Researcher: An aspartate in a loop, with glutamates close by on either side, marks this site on the bacterial ribonuclease P protein component. The binder is an antibody Fv.

The target sequence is: MKPRFRITRAIDFKRVRHLGKTYTHPLAVLKIAQGEAENSRAGIITGKSIGNAVVRNRAKRRLRATLSKFLPFLIKPSDLLVIAREPINNATSVDLINAVKQLLNRAELIDSEDYDAGRPAS

The starting design is: VH: QVQLVQSGAEVKKPGASVKVSCKASGYTFTNYFMHWVRQAPGQGLEWMGRIKAFYGKTKYAPRLQDRVTMTRDTSTSTVYMELSSLRSEDTAVYYCARQDGHRGLDYWGQGTTVTVSS VL: DVVMTQSPLSLPVTLGQPASISCKSSQSLLNSDGNNNLHWFQQRPGQSPRRLIYKGSNRDSGVPDRFSGSGSGTDFTLKISRVEAEDVGVYYCMQKSKIPRTFGQGTRLEIK

Predicted complex (target, then binder):
Amino acid sequence: MKPRFRITRAIDFKRVRHLGKTYTHPLAVLKIAQGEAENSRAGIITGKSIGNAVVRNRAKRRLRATLSKFLPFLIKPSDLLVIAREPINNATSVDLINAVKQLLNRAELIDSEDYDAGRPAS
Amino acid sequence: QVQLVQSGAEVKKPGASVKVSCKASGYTFTNYFMHWVRQAPGQGLEWMGRIKAFYGKTKYAPRLQDRVTMTRDTSTSTVYMELSSLRSEDTAVYYCARQDGHRGLDYWGQGTTVTVSS
Amino acid sequence: DVVMTQSPLSLPVTLGQPASISCKSSQSLLNSDGNNNLHWFQQRPGQSPRRLIYKGSNRDSGVPDRFSGSGSGTDFTLKISRVEAEDVGVYYCMQKSKIPRTFGQGTRLEIK
Repeated sequence: MKPRFRITRAIDFKRVRHLGKTYTHPLAVLKIAQGEAENSRAGIITGKSIGNAVVRNRAKRRLRATLSKFLPFLIKPSDLLVIAREPINNATSVDLINAVKQLLNRAELIDSEDYDAGRPAS
Repeated sequence: QVQLVQSGAEVKKPGASVKVSCKASGYTFTNYFMHWVRQAPGQGLEWMGRIKAFYGKTKYAPRLQDRVTMTRDTSTSTVYMELSSLRSEDTAVYYCARQDGHRGLDYWGQGTTVTVSS
Repeated sequence: DVVMTQSPLSLPVTLGQPASISCKSSQSLLNSDGNNNLHWFQQRPGQSPRRLIYKGSNRDSGVPDRFSGSGSGTDFTLKISRVEAEDVGVYYCMQKSKIPRTFGQGTRLEIK
């Protein structure tokens, strides 16, 4: 996930964490607030409940790869927090893509027919 | 309050092109998609395409895709629809309309009459 | 393309009486989240279209409660419980499940 798509400031993390709308899935929780940058941004939270540092870093890497497919193509610029849940450790890449797609669709940030694995539908 | 204000009426000859503008105000322009819909005299509504205001990415109705171009200027909060190789069948009122997430089209411009006659 | 079929195409109605407009799609408009990607618009004479109902049954802000939408999947209905003079115009259903987006032919409501 390219640096311009990452939330980096603590104030932005706090804003999304406290004011963001929440959507839940067995694999992850999504919090969404109105975007404050030119493009959508995401932060990823992997808590101790999902495992040790190696497990948490793997989950974070997988979520970054998955989110990079969606962030450039959201209906509008948004700031996202994605909080990993323990079942993510046993999820396939397809399961994770579908989880993120479902969360973004419920949040009305994607049109399903516009999605194409990190590219706009033509 | 949201407003979509379109450019004025146009009279064109067959084979020419027309470019209609739609200036948005009262909201953050780049947060929304904009659609173009036309209505021939006495006829129903035909969807032409949409543009993602932030990204400039477009989707066009397949039957128009070879002749239609949609662009935007984020500095003036304006979208444009250009239709080339005009025919008499292109005589219509052309509307811009803002997408409201998954809830259809919530605000519409006043319409722009394009008349194609020899 | 998803074909949207409205009936009737012309609907003369006595003031104060109910009106009902059918919209049928060639494909299901029900998505996996349980919402229908079907929207209703009103176009009064000489005006731009106005959204009335979104997602099959949700009234837009400022739309009188005499308007209601129902149905799911392929069969949808717009009802006006008591037609008023200001309701004269053309009513369109639109699907947003597939590209191109498509509208019904329109139903022209007139007062007898």

How do they meet?

Modeller: Every structure and binding effect here is predicted by computation, with nothing measured in a laboratory. Numbering is sequential along each chain; binder residues carry VH or VL, and all others are the target's. That aspartate, Asp111, meets VH Gln99, VL Lys96 and VL Arg101, while VH His102 and VH Arg103 engage nearby Glu108. The rings of VH Phe33, VH Phe54 and VH Tyr55 cover a second patch around Asn39, Pro72 and Ile75.

Researcher: VH p.Arg103Asn replaces an arginine that forms a salt bridge with Glu108. What is the expected binding outcome relative to the start?

Modeller: Likely impaired, so the start remains the running best. No reliable pose emerges. Asparagine is shorter and neutral, so losing the charge pair is a plausible cause.

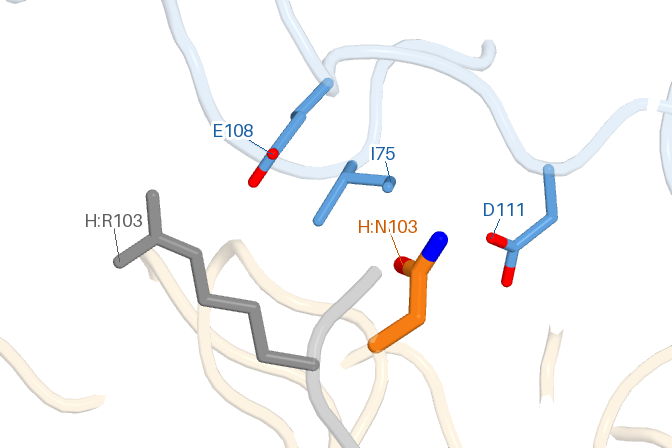
VH p.Arg103Asn is laid onto the earlier design's pose, with the old side chain gray, the new one orange, and target Ile75, Glu108 and Asp111 blue. Each close-up shows one of several predicted models, with close polar atoms joined by dashes; a bond that most other predictions lack is treated as absent in the text.

Researcher: VH Phe33 rests against Ile75. VH His102 touches Asn105 and Glu108 and hydrogen-bonds to the Ile110 backbone. Is VH p.Phe33Asp/p.His102Ile positive, negative or null for affinity?

Modeller: Negative, the predictions suggest, and neither edit is kept. The candidate cannot be placed with confidence, and this pair alone cannot show which edit is responsible.

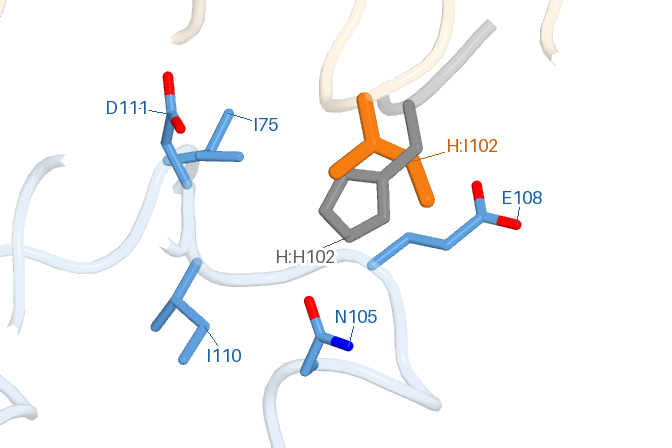
VH p.His102Ile is shown with target Ile75, Asn105, Glu108, Ile110 and Asp111.

Researcher: VH Arg50 has no consistent target contact. Would VH p.Arg50Phe help or hurt the interaction?

Modeller: It is predicted to hurt, so arginine stays. There is no dependable pose to explain why, though a positive charge near an acidic surface may matter even without a fixed partner.

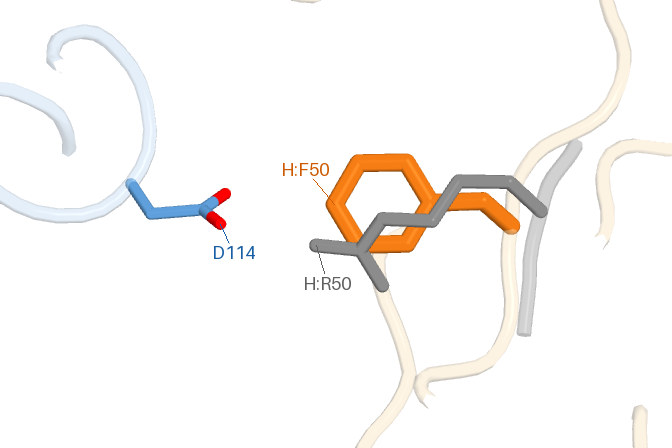
VH p.Arg50Phe is shown with target Asp114.

Researcher: What is expected of VH p.His102Ile alone, replacing the histidine against Asn105, Glu108 and Ile110?

Modeller: Binding is predicted to be impaired, and the edit is dropped. The pose is again uncertain. Isoleucine's branched side chain cannot hydrogen-bond, so it probably fits poorly where a flat, polar ring sits.

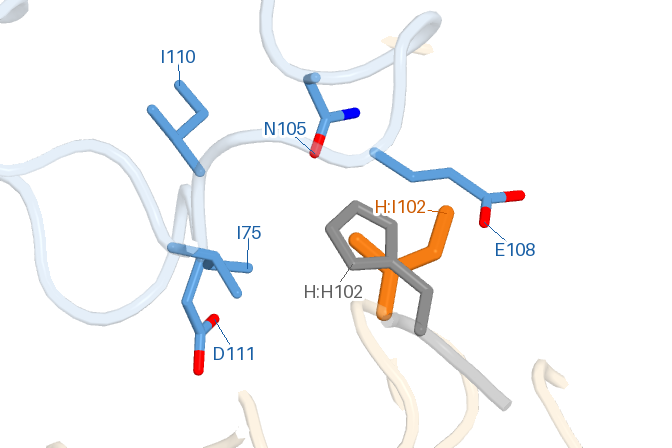
VH p.His102Ile appears among target Asn105, Glu108, Ile110 and Asp111.

Researcher: VL Arg101 forms salt bridges with Asp111 and Glu113. How does VL p.Arg101Asn rate for affinity?

Modeller: Positive, by prediction, and this becomes the running best. VL Asn101 hydrogen-bonds to Glu113. Asp111 gains a salt bridge from VH Arg50 and contact with VH Phe33, while VL Ser32 hydrogen-bonds to Tyr115. The shorter side chain may let other residues settle around the aspartate.

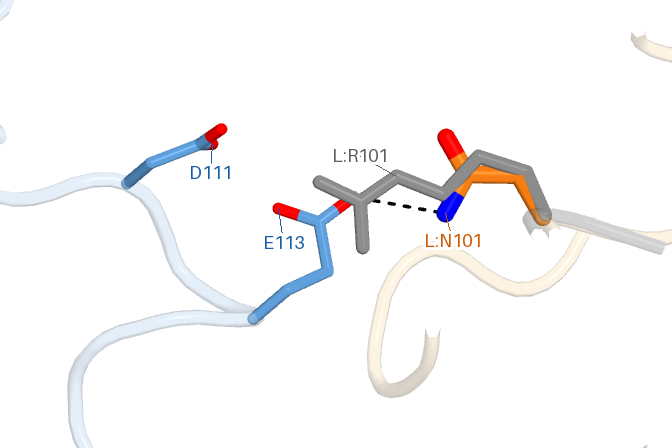
VL p.Arg101Asn is shown with target Asp111 and Glu113.

Researcher: VH Tyr55 now lies against Pro72 and hydrogen-bonds to its backbone. Would VH p.Tyr55Arg help or hurt?

Modeller: Neither, really, in the predictions, so the running best stands. Arginine keeps the backbone bond, which may be why the exchange is tolerated. Tyr115 loses its bond to VL Ser32 and gains contact with VL Asp33.

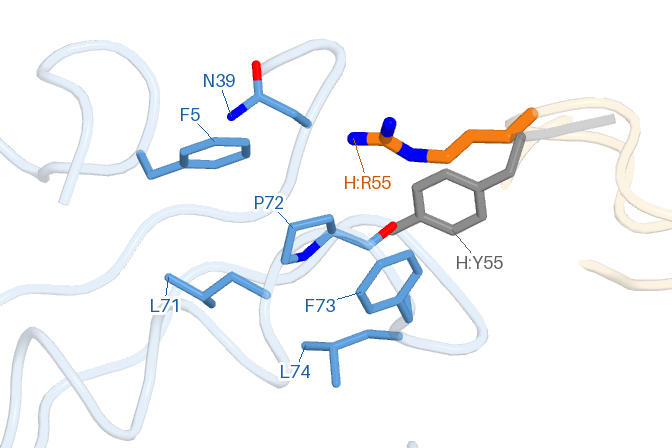
VH p.Tyr55Arg appears with target Asn39, Leu71, Pro72 and Phe73.

Researcher: VL Asn31 only grazes Asn105, and VL Lys55 forms a salt bridge with Glu108. What is the expected outcome of VL p.Asn31Asp/p.Lys55Pro?

Modeller: Modelled binding is comparable to the running best, and the pair is not kept. VL Pro55 has no stable target contact, while VL Asp31 and VL Asp33 settle against Tyr115. That packing could offset the lost bridge, or the bridge may matter little.

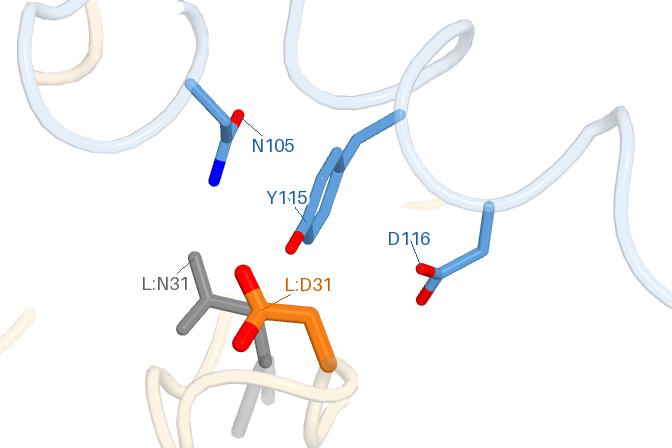
VL p.Asn31Asp is shown with target Asn105, Tyr115 and Asp116.

Researcher: VL Asn37 makes only glancing contact with Ser112. How would you rate VL p.Asn37Lys?

Modeller: Negative for predicted affinity, so it is set aside. Lysine engages Ser112 no better. VH Arg50 and VH Lys52 gain salt bridges to Asp114, but VH Phe54 leaves Pro77, and VL hydrogen bonds to Tyr115 and Asn105 disappear. A charge without a partner may unsettle the fit.

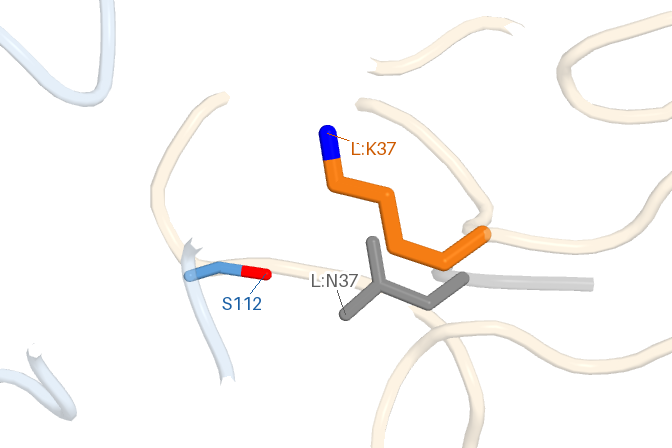
VL p.Asn37Lys is shown with target Ser112.

Researcher: VH Phe54 sits against Glu38, Asn39 and Pro77. Would VH p.Phe54Arg help or hurt?

Modeller: Hurt, as computed, and phenylalanine stays. No trustworthy pose is available. Despite the nearby glutamate, these loops seem to suit a flat ring better than a flexible, charged chain.

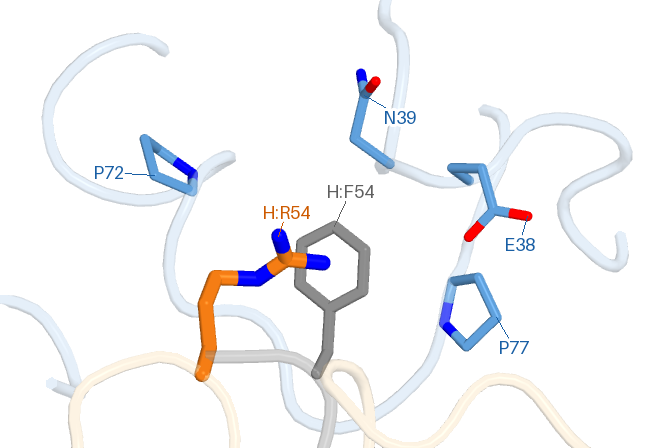
VH p.Phe54Arg appears with target Glu38, Asn39, Pro72 and Pro77.

Researcher: VH p.Tyr55Arg/VL p.Asn37Tyr changes the tyrosine on Pro72 and the asparagine that skims Ser112. What is expected relative to the running best?

Modeller: Predicted binding is improved, and both edits carry forward. VL Tyr37 presses against Ser112, while VH Arg55 only brushes Pro72. VL Asn31 gains a bond to the Ser112 backbone and VL Asp33 meets Tyr115, although the VH Arg50 and VL Lys55 salt bridges and the VL Ser32 bond go. Since the VH edit alone is neutral, the new tyrosine filling space beside Ser112 is the likelier cause, though the edits could cooperate.

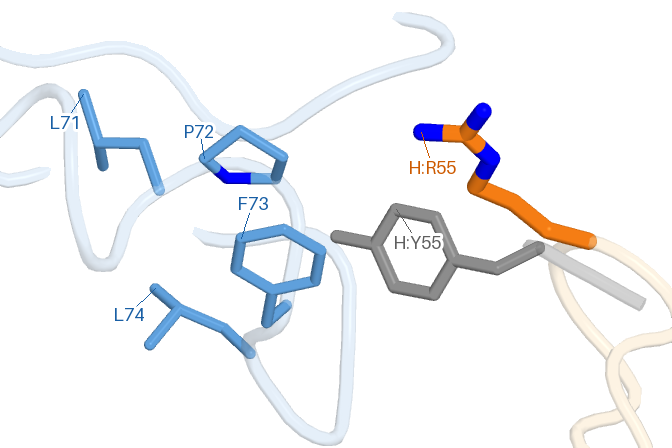
VH p.Tyr55Arg is shown with target Leu71, Pro72, Phe73 and Leu74.

Researcher: VH Phe33 now contacts both Ile75 and Asp111. Is VH p.Phe33Ala positive, negative or null?

Modeller: Strongly positive for predicted affinity, making this the running best. Alanine hardly reaches Ile75, but VH Arg50 regains Asp111 and bonds to the Ser122 backbone, and VH Lys52 bonds to the Phe73 backbone. Losses include the VL Lys96 bridge to Asp111 and the VL Asn31 bond to Ser112. The ring probably crowds the aspartate, and alanine makes room without adding a repelling charge.

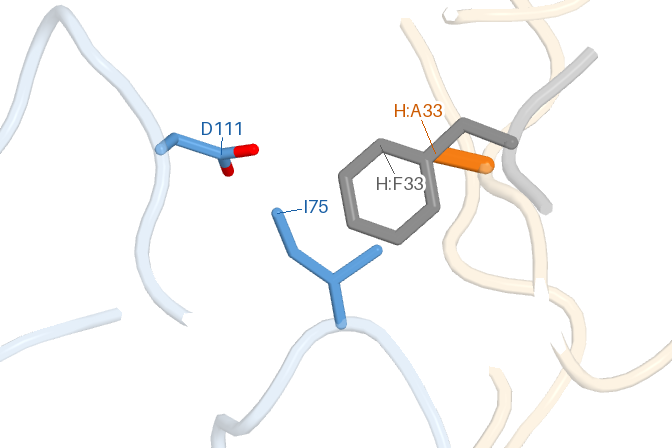
VH p.Phe33Ala is shown with target Ile75 and Asp111.

Researcher: VH Phe54 now touches Glu38, Asn39, Ser40, Lys76 and Pro77. VL Lys96 pairs with Glu113, and its backbone bonds to Ser112. What is expected of VH p.Phe54Trp/VL p.Lys96Tyr?

Modeller: Greatly impaired binding is predicted, and both edits are dropped. Tryptophan trades Glu38 and Ser40 for Leu74, while tyrosine loses the salt bridge and scarcely meets Ser112. VH bonds to the Ser122 and Phe73 backbones also go, though VH Lys59 picks up Glu113. Added bulk, lost charge or both could be responsible.

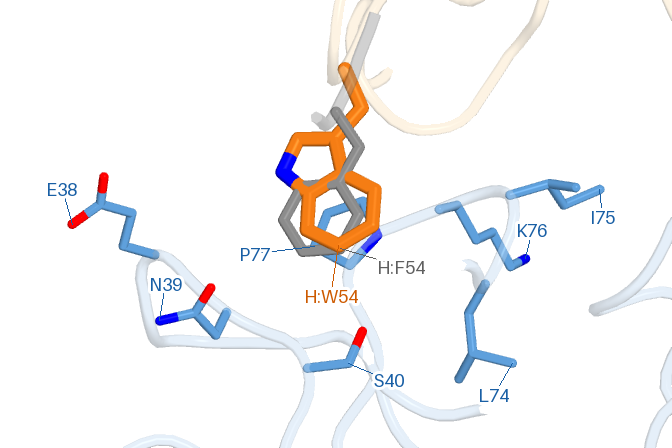
VH p.Phe54Trp appears with target Glu38, Asn39, Ser40, Leu74, Lys76 and Pro77.

Researcher: VH His102 nestles among Asn105, Glu108 and Ser112, hydrogen-bonding to Glu108 and Ile110. Would VH p.His102Tyr help or hurt?

Modeller: It is predicted to hurt badly, so histidine stays. Tyrosine keeps those bonds and adds one to Asn105, so local contacts explain little. It does leave Ser112, and VH Arg55, VH Lys57 and VH Lys59 lose contacts elsewhere, hinting that the larger ring strains the wider fit.

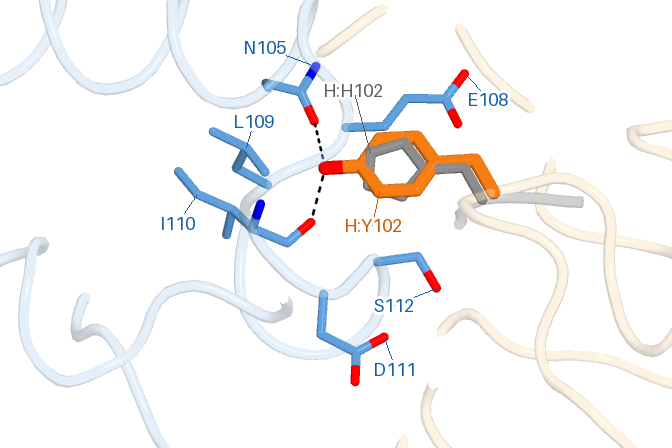
VH p.His102Tyr is shown with target Asn105, Glu108, Ile110 and Ser112.

Researcher: How does VH p.Phe54Tyr rate, adding a hydroxyl to the ring between the Asn39 and Pro77 loops?

Modeller: Most likely null for computed affinity, and the running best is unchanged. Tyrosine keeps Asn39, Lys76 and Pro77, trades Glu38 for Ile75, and hydrogen-bonds to Ser40. The shared ring probably does the work, while the new bonds may only repay the cost of taking the hydroxyl out of water.

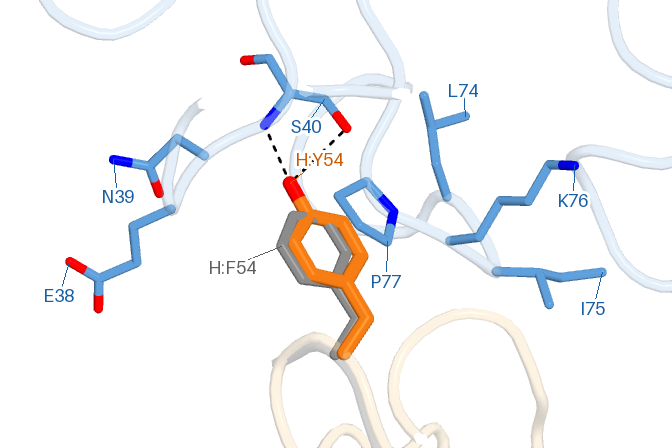
VH p.Phe54Tyr appears with target Glu38, Asn39, Ser40, Ile75, Lys76 and Pro77.

Researcher: VL Asn31 leans on Tyr115. What is the expected outcome of VL p.Asn31Arg?

Modeller: Modelled binding is impaired, so asparagine remains. Arginine leaves Tyr115 to form a salt bridge with Asp116. That charge pair may be worth less than a compact side chain against the ring.

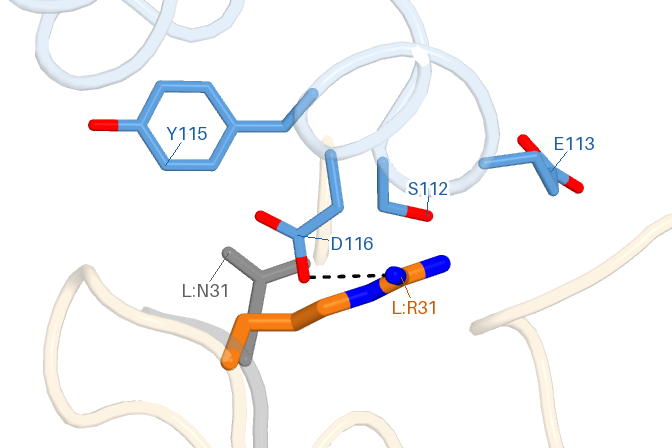
VL p.Asn31Arg is shown with target Ser112, Glu113, Tyr115 and Asp116.

Researcher: VH Gln99 hydrogen-bonds to Asp111, and VL Ser97 lightly touches Ser112 and Glu113. Would VH p.Gln99Tyr/VL p.Ser97Arg help or hurt?

Modeller: Hurt severely, by prediction, and neither is kept. Tyrosine lies against Asp111 and bonds to Ser112, while arginine pairs with Asp116. The binder shifts, and VH Arg50 exchanges Asp111 and Ser122 for Glu113. The larger side chains may push the interface out of register, but their effects cannot be separated.

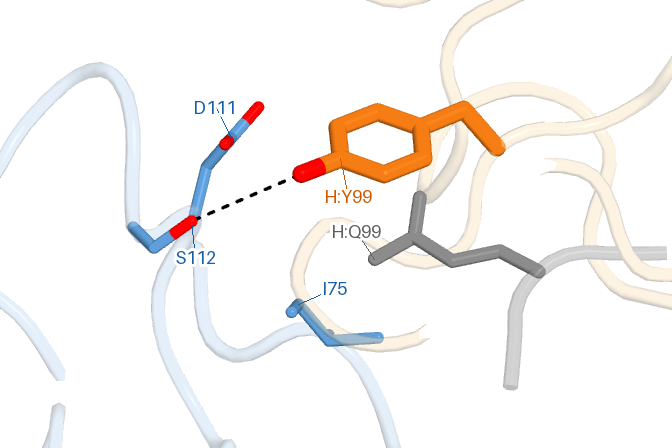
VH p.Gln99Tyr is shown with target Ile75, Asp111 and Ser112.

Researcher: Which candidate is best overall?

Modeller: The one carrying VH p.Phe33Ala/p.Tyr55Arg and VL p.Asn37Tyr/p.Arg101Asn. It has a confidently modelled interface and is predicted to bind far better than the start.

Its sequence is: VH: QVQLVQSGAEVKKPGASVKVSCKASGYTFTNYAMHWVRQAPGQGLEWMGRIKAFRGKTKYAPRLQDRVTMTRDTSTSTVYMELSSLRSEDTAVYYCARQDGHRGLDYWGQGTTVTVSS VL: DVVMTQSPLSLPVTLGQPASISCKSSQSLLNSDGNNYLHWFQQRPGQSPRRLIYKGSNRDSGVPDRFSGSGSGTDFTLKISRVEAEDVGVYYCMQKSKIPNTFGQGTRLEIK

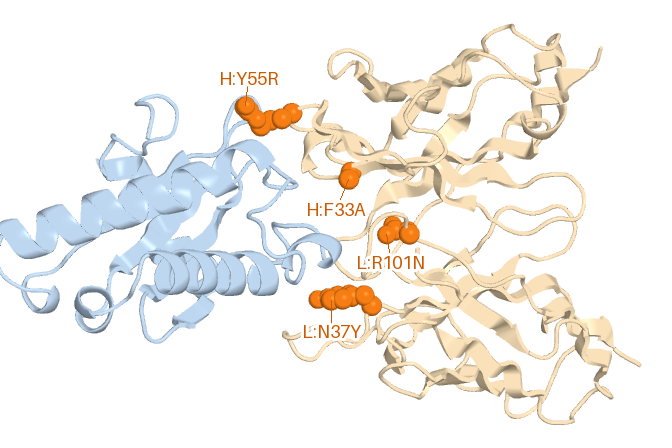
The whole final complex shows the target in pale blue and the binder in pale orange, with side chains that differ from the start as orange spheres.

Researcher: What does this target want from a binder?

Modeller: The predictions favor well-placed positive charges with room to reach the acidic stretch. VH Arg50 and VH Lys52 pair with Asp111, supported by a hydrogen bond from VH Gln99. VH Arg103 pairs with Glu108, and VL Lys96 with Glu113. Compact, neutral side chains at VH 33 and VL 101 appear to provide that room.

They also favor rings matched to their spaces: histidine at VH 102, phenylalanine or tyrosine at VH 54, and probably tyrosine at VL 37. VH 55 accepts tyrosine or arginine, either of which can bond to the Pro72 backbone.

They argue against removing the charge at VH 50 or VH 103, enlarging VH 99 and VL 97 together, or putting long basic side chains at VH 54, VL 31 or VL 37. Even on this acidic site, the predictions favor preserving the surrounding fit over adding another salt bridge.